Scientist: A tyrosine on one of the target's helices lies right against the starting minibinder. The target is YwzG, a putative DNA-binding protein from bacteria.

Target sequence: MDIDREFLKGSVSLLLLNLLSRGAMYGYEIFQEASRRSAQAFEFKEGTLYPALHQLEKKGLIQSEWRTGENGRERKYYALTPKGRKSARDYEKQWQHLTGAVNAVLGSE

Starting binder: SSFEKIEKKFSKYFAEDFKDFDEKAKELAERILERLLELLRENKDEISEEEAEDIIREKLDESDVSGEDKFDVLEAIEDILEKLEKQ

A model of the two together, with the target as the first chain:
């Protein structure tokens, strides 16, 4: 089932901040972990996740550095900034409140 | 000319960043870069993030390059574009 891209945009930032809260990862690791944790309920595409990482970096919520990967290639590793860690917790709380409210409304009928 | 300097730097950066990539990944990178650079010329040094995202998504979806190589290609492309902007 394909989820509308506009709807997905609102959730991708929350997902990325949450994934990076456990430690620095390079782009493909983030993609693999997102797929694993969603139990592959979402069909994530590289073209969706990579621009979202850029937006978070522009906002100062994540930072990146180049590191040499296992295959000898330079790779960008992403990590939360202190601002990003705060935002991750705040966004998760807001999401929990929102989904709870939406589910209550939908279930009341 | 300034175009000749940019093309020479582009060739150098591409060779360095893609030295360990296979032919399919290099071809994917060339298709994305060619399209993005073409739009930058036509729009006088600006393309919208939406336009860039659409091009990237289209080219990635058409390619059978591995998911890991796709991310590596995108990061290498970004590195090249940033180096060219910082002249």
């Amino acid at each position: 089932m394909d989820i509308d891209r506009e709807f997905l945009k609102g959730s991708v930032s929350l997902l990325l901040l949450n994934l990076l809260s456990r430690g620095a990862m390079y782009g493909y690791e983030i993609f693999q972990e997102a797929s694993r944790r969603s139990a592959q309920a979402f069909e994530f595409k590289e073209g969706t996740l990579y621009p979202a990482l850029h937006q978070l970096e522009k906002k100062g919520l994540i930072q990146s550095e180049w590191r040499t990967g296992e295959n000898g290639r330079e790779r960008k590793y992403y990590a939360l900034t202190p601002k990003g860690r705060k935002s991750a917790r705040d966004y998760e709380k807001q999401w929990q409140h929102l989904t709870g409210a939406v589910n209550a409304v939908l279930g009341s009928e | 000319s300034s175009f000749e300097k940019i093309e020479k730097k582009f060739s150098k950066y591409f060779a360095e960043d893609f030295k360990d990539f296979d032919e399919k990944a290099k071809e994917l990178a060339e298709r994305i870069l060619e399209r993005l650079l073409e739009l930058l010329r036509e729009n006088k040094d600006e393309i919208s993030e939406e336009e860039a995202e659409d091009i990237i998504r289209e080219k990635l979806d058409e390619s059978d390059v591995s998911g890991e190589d796709k991310f590596d290609v995108l990061e290498a492309i970004e590195d090249i574009l940033e180096k060219l902007e910082k002249q």

How does the binder sit?

Colleague: Its fourth helix runs across that tyrosine, the target's Y50, and its third helix lies nearby. Every structure and binding verdict here comes from computation, with nothing measured. Each mutant is made from the running best and compared with it.

Scientist: Take F to E at position 21. In the binder, F21 sits in a loop against the target's R73.

Colleague: That mutant is a poorer predicted binder and has no reliable pose. Glutamate could in principle pair with arginine, but a flat ring may be the better partner here.

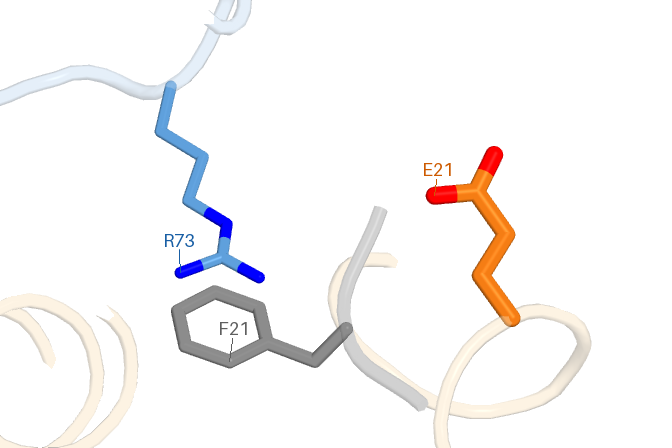
F to E at position 21, overlaid on the earlier pose by R73, with the old side chain gray, the new one orange and target residues blue. These views use one predicted model apiece and draw its polar contacts as dashes; the text counts only contacts that most of the models share.

Scientist: What about L to N at position 60? That leucine, in the third helix, touches the target's E46.

Colleague: It scores below the starting design, and its placement becomes uncertain. Asparagine is more polar and less suited to a helix, so it may unsettle the binder itself.

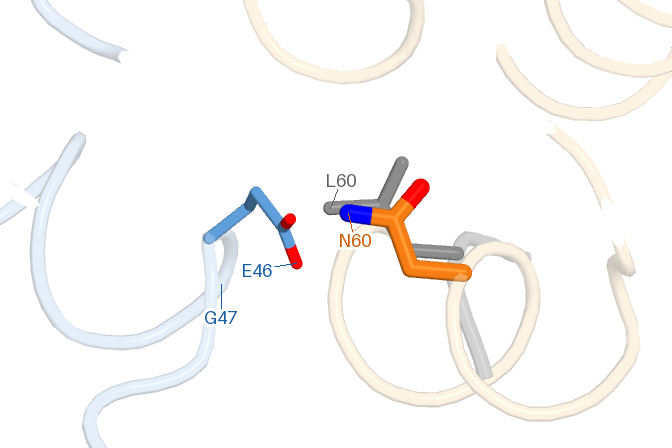
L to N at position 60, with the target's E46 and G47.

Scientist: Suppose we combine F to Q at position 21 with E to V at position 68. Besides the ring on R73, that replaces a glutamate that hydrogen-bonds to the target's Y26, touches Y28 and forms a salt bridge with R75.

Colleague: The pair is predicted to bind more weakly, with no dependable pose. Glutamine lacks the ring and valine cannot make the polar bonds, so either could be responsible.

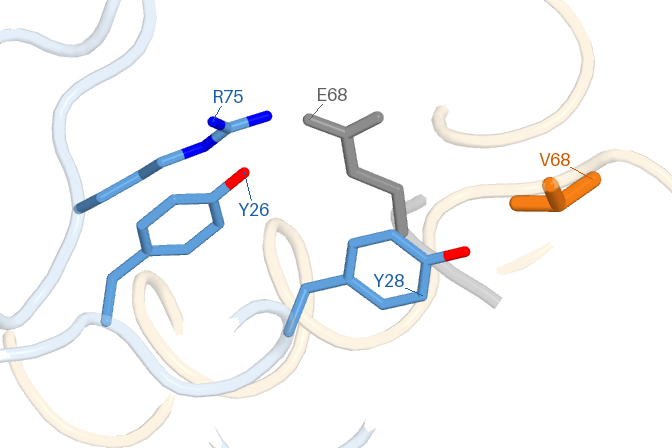
E to V at position 68, overlaid on the earlier pose by the target's Y26, Y28 and R75.

Scientist: And F to N at position 71? This fourth-helix ring nestles among the target's G27, Y28, F31, E46 and Y50.

Colleague: The result is a poorer predicted binder that cannot be placed with confidence. A small amide probably leaves that largely aromatic pocket underfilled.

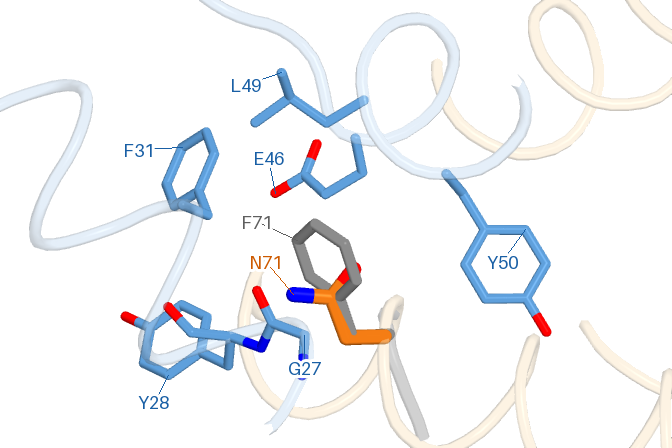
F to N at position 71, overlaid on the earlier pose by the target's G27, Y28, F31, E46, L49 and Y50.

Scientist: Consider E to M at position 78. This fourth-helix glutamate hydrogen-bonds to the target's Y50 and H54 and makes a salt bridge with K76.

Colleague: This mutant scores above the starting design and becomes the running best. Methionine gives up those bonds and simply rests on Y50, while the binder's E49 picks up the hydrogen bond to H54. A nonpolar chain probably covers the ring at less cost than a charge that must shed water.

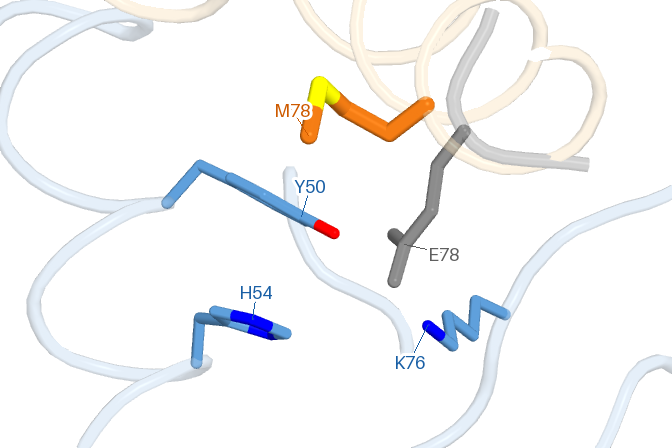
E to M at position 78, with the target's Y50, H54 and K76.

Scientist: How does E to R at position 68 fare? It reverses the charge on the residue that meets the target's Y26, Y28 and R75.

Colleague: It is predicted to bind more weakly, and no trustworthy pose emerges. Arginine would likely repel R75 and fit poorly beside Y26.

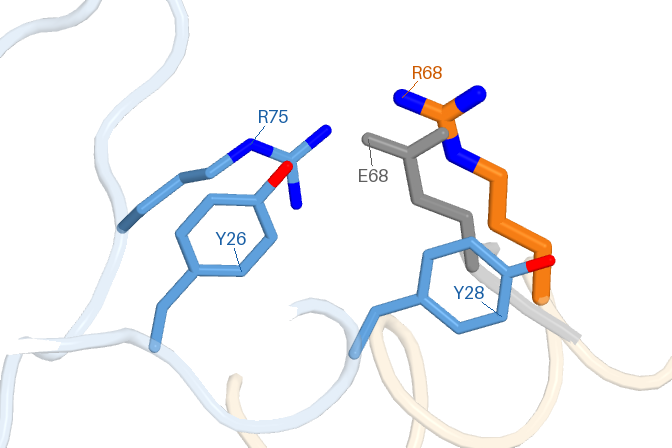
E to R at position 68, with the target's Y26, Y28 and R75.

Scientist: Now take E to F at position 75, in the fourth helix. The glutamate touches the target's Y50 and hydrogen-bonds to Y78 and the backbone of K76.

Colleague: That gives a better predicted binder, which takes over as the running best. The ring settles among the target's G27, Y50, L53 and Y78. Those residues offer plenty of nonpolar surface, and covering it seems worth more than the lost hydrogen bonds.

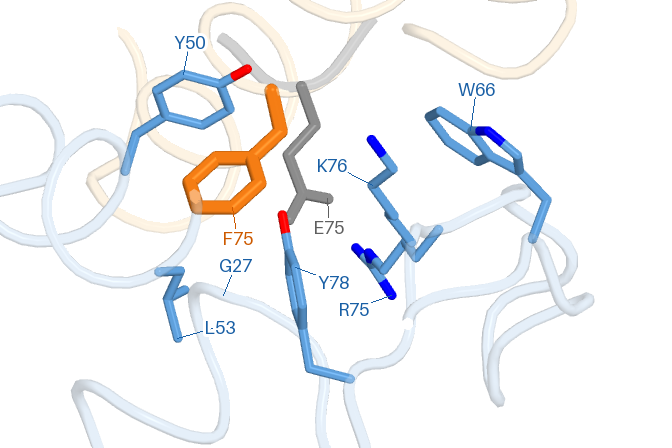
E to F at position 75, with the target's G27, Y50, L53, W66, R75, K76 and Y78.

Scientist: What of L to Q at position 60 with F to E at position 71? The leucine meets the target's E46, and the ring now touches G27, Y28, F31, K45, E46 and L49.

Colleague: Together they score far below the running best, without a credible pose. Burying an acid near E46 looks costly, though the edit at 60 may share the blame.

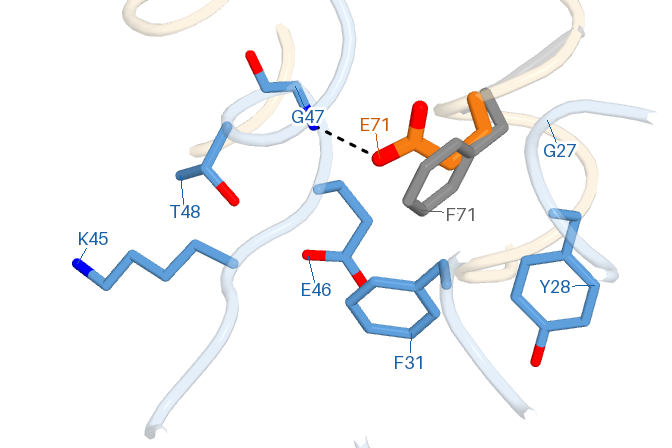
F to E at position 71, with the target's G27, Y28, F31, K45, E46, G47 and T48.

Scientist: Suppose L to Q at position 60 comes with D to N at position 69 instead. The leucine touches the target's E46, and the aspartate forms a salt bridge with R73.

Colleague: This mutant is a far poorer predicted binder. Its Q60 still touches E46, and N69 hydrogen-bonds to R73. Such modest contact changes hardly explain the drop. The lost charge, poorer packing within the binder, or both could matter.

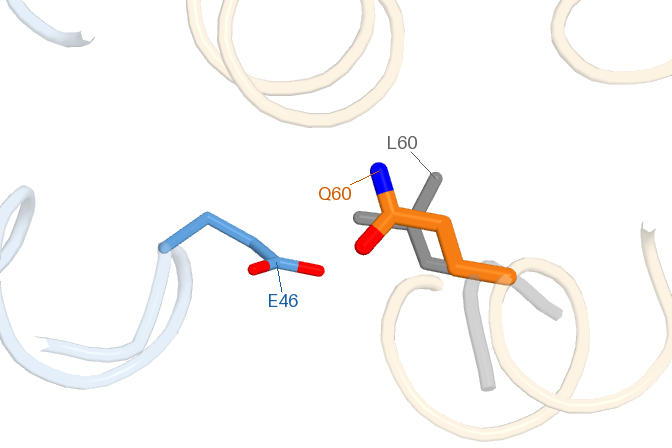
L to Q at position 60, with the target's E46.

Scientist: Next comes E to F at position 68 with E to N at position 82. The former glutamate meets the target's Y26, Y28 and R75, and the latter pairs with K76.

Colleague: It is predicted to bind far more weakly, and the pose is unresolved. Both edits remove an acid facing a basic residue, and phenylalanine cannot keep the bond to Y26. Their shares cannot be separated.

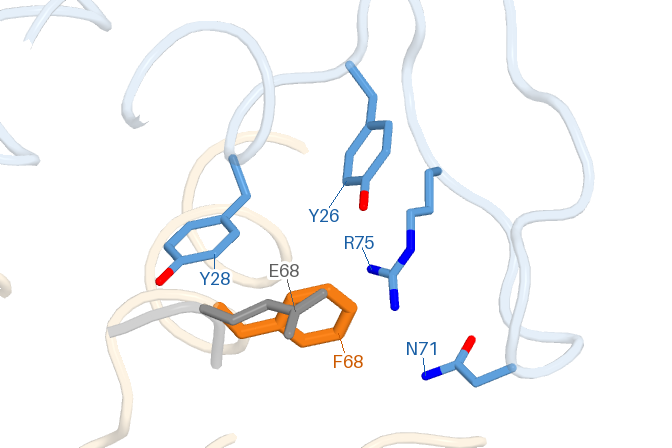
E to F at position 68, with the target's Y26, Y28, N71 and R75.

Scientist: What happens with G to E at position 67? That fourth-helix glycine only grazes the target's Y28.

Colleague: The mutant scores above the running best and replaces it. The new side chain lies along the target's Y28, F31 and K45, despite bringing its charge near E46. It probably fills empty space, and it may also steady the helix better than glycine.

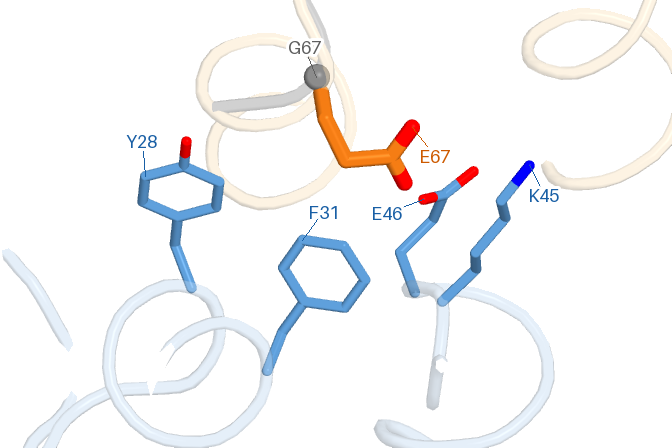
G to E at position 67, with the target's Y28, F31, K45 and E46.

Scientist: Then consider D to N at position 20 with E to M at position 67. The loop aspartate brushes the target's G72 and R73, while the glutamate lies on Y28, F31 and K45, close to E46.

Colleague: It scores about level, so the running best stays. The binder's N20 hydrogen-bonds to the backbone of G72, and M67 covers the same surface without the like charge. That suggests reach matters more than charge at 67, though the edits could offset each other.

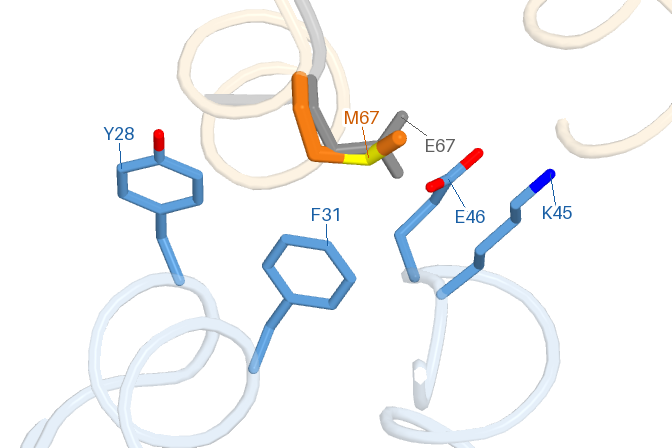
E to M at position 67, with the target's Y28, F31, K45 and E46.

Scientist: How about D to M at position 17 and L to I at position 40? They sit in the first and second helices, and neither has a lasting target contact.

Colleague: The pair makes a better predicted binder, and both edits enter the running best. M17 reaches the target's W66, while I40 remains away from the interface. Methionine against tryptophan is a plausible gain, but an internal effect of isoleucine cannot be excluded.

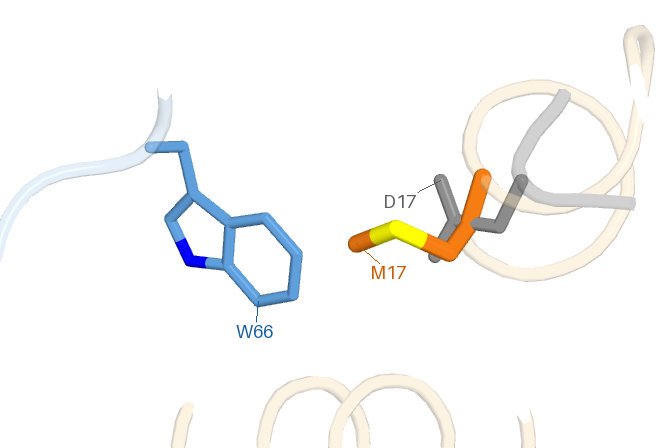
D to M at position 17, with the target's W66.

Scientist: Take F to W at position 21 with E to F at position 53. The loop ring rests on the target's R73, and the third-helix glutamate now touches Y50.

Colleague: This mutant is predicted to bind more tightly and becomes the running best. W21 stays on R73, the binder's D22 gains a salt bridge there, and F53 spreads over the target's G47, Y50 and P51. Either a broader ring against arginine or more nonpolar cover around Y50 could account for it.

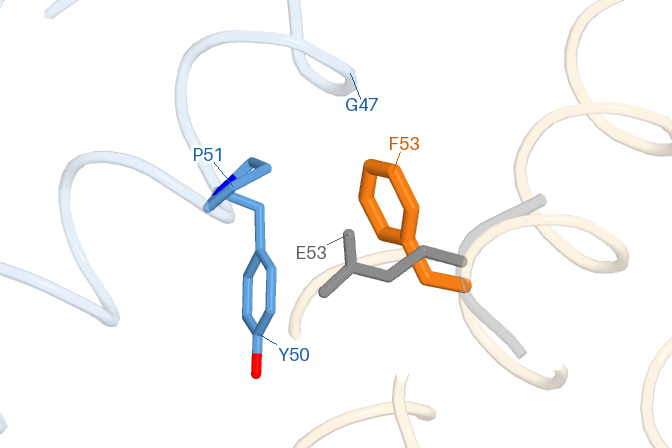
E to F at position 53, with the target's G47, Y50 and P51.

Scientist: What about E to M at position 49 with E to Q at position 68? The binder's E49 hydrogen-bonds to H54, and E68 still meets the target's Y26, Y28 and R75.

Colleague: Predicted binding is about the same, and neither edit is kept. M49 has no lasting contact, while Q68 holds on to Y26 and Y28 without the salt bridge. Both lost interactions seem dispensable.

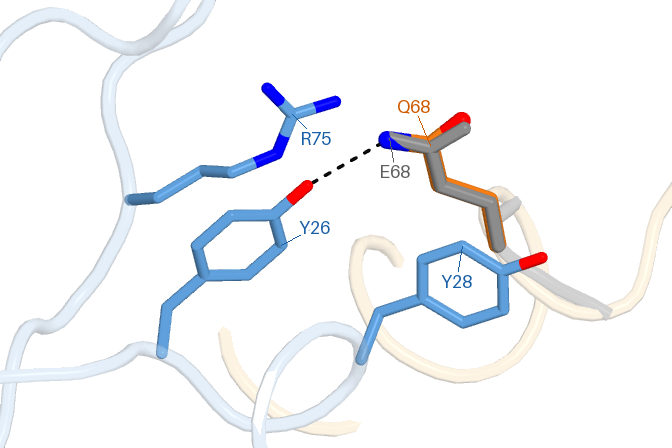
E to Q at position 68, with the target's Y26, Y28 and R75.

Scientist: And F to D at position 71, where the ring touches the target's G27, Y28, F31, K45, E46 and L49?

Colleague: That scores far below the running best. Aspartate hydrogen-bonds to the backbone of Y28 and G47 but abandons most of the pocket, and the binder's E67 loses F31 and K45. The new bonds apparently cannot pay for a buried charge and the missing ring.

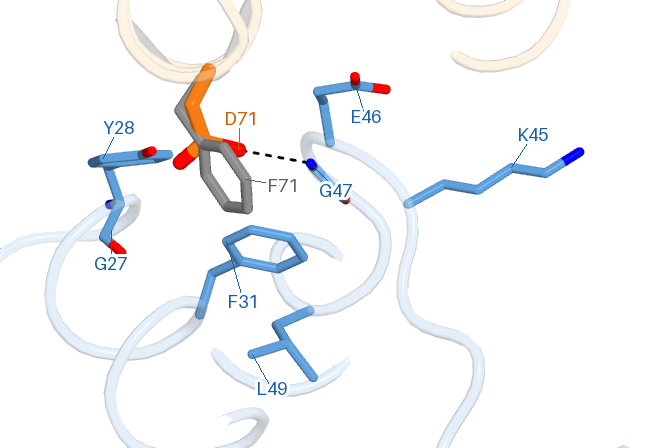
F to D at position 71, with the target's G27, Y28, F31, K45, E46, G47 and L49.

Scientist: What does F to Y at position 71 do, replacing the same ring in the same pocket?

Colleague: It yields a poorer predicted binder. Tyrosine keeps the ring's contacts and adds hydrogen bonds to the backbone of the target's F44 and E46, but the binder's E67 loses Y28 and K45. Making room for a buried hydroxyl may disturb the surrounding fit.

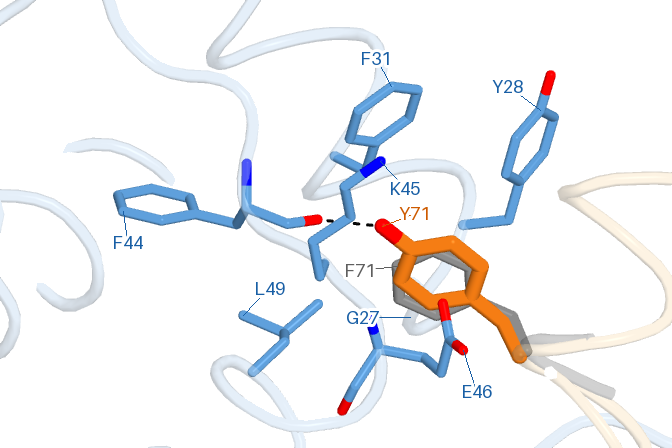
F to Y at position 71, with the target's G27, Y28, F31, F44, K45, E46 and L49.

Scientist: Suppose E to Q at position 68 comes alone, replacing the acid that meets the target's Y26, Y28 and R75.

Colleague: It scores about even with the running best, which stands. Glutamine again keeps the Y26 hydrogen bond and Y28 contact while losing the salt bridge. Since the mutants with valine, arginine or phenylalanine here all scored lower, shape and hydrogen bonding probably count for more than negative charge.

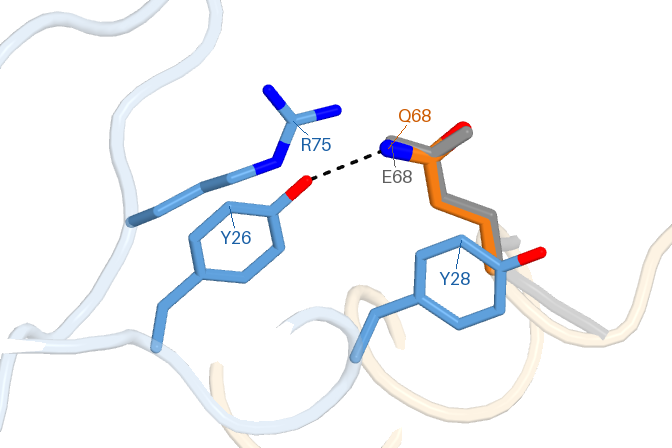
E to Q at position 68, with the target's Y26, Y28 and R75.

Scientist: How about L to P at position 60? By now the leucine only skims the target's E46.

Colleague: This mutant is predicted to bind more weakly and is set aside. Proline has no lasting target contact, the binder's F53 shifts from G47 toward H54, and D22 loses its salt bridge to R73. Proline probably distorts the third helix. Together with the asparagine and glutamine mutants, this suggests leucine mainly supports the binder's own structure.

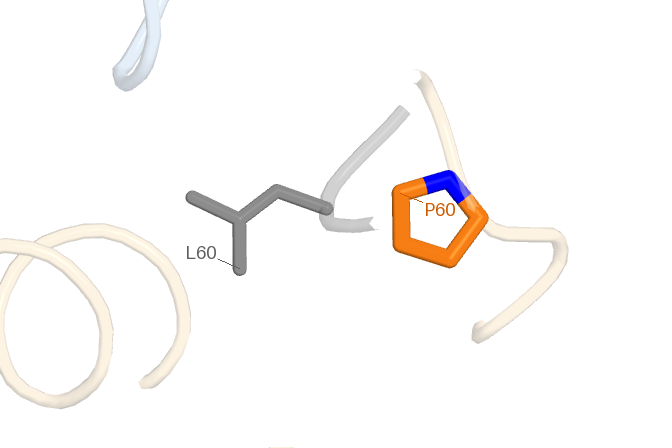
L to P at position 60, with the old binder overlaid on the new pose and no target residue near enough to draw.

Scientist: Which design is best overall?

Colleague: The one carrying M17, W21, I40, F53, E67, F75 and M78. It is a far better predicted binder than the start, with a confidently modelled interface.

Final sequence: SSFEKIEKKFSKYFAEMFKDWDEKAKELAERILERLLELIRENKDEISEEEAFDIIREKLDESDVSEEDKFDVLFAIMDILEKLEKQ

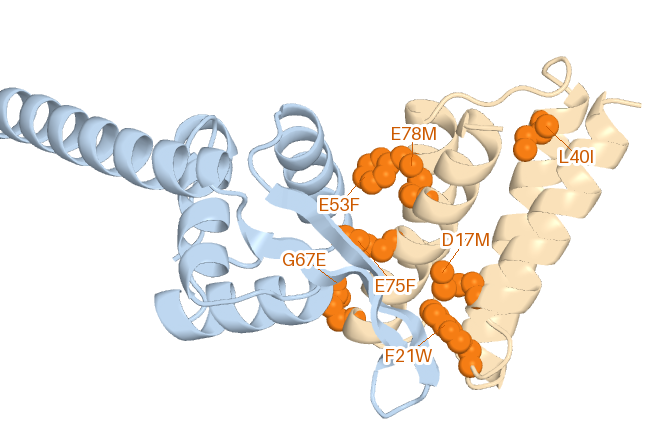
The final complex, with the target pale blue, the binder pale orange and side chains that differ from the start as orange spheres.

Scientist: So what does this target want from a binder?

Colleague: The predictions favor a nonpolar center carried by the binder's fourth helix. Position 71 needs phenylalanine in the pocket by the target's Y28 and F31. The target's Y50 is best covered by nonpolar side chains, with phenylalanine at binder position 75 and methionine at 78. Position 67 favors a long side chain over glycine. Phenylalanine at 53, tryptophan at 21 against R73 and methionine at 17 against W66 also look useful, though each arrived with another edit.

Around that center, the predictions favor glutamate or glutamine at 68 to hydrogen-bond to the target's Y26, and leucine at 60. The binder's acids at 69, 72 and 79 face the target's R73, R75 and K76, but none was changed alone. What to avoid is a polar group at 71, even tyrosine's hydroxyl, a positive charge at 68, glutamate in place of the ring at 21, and a polar residue or proline at 60.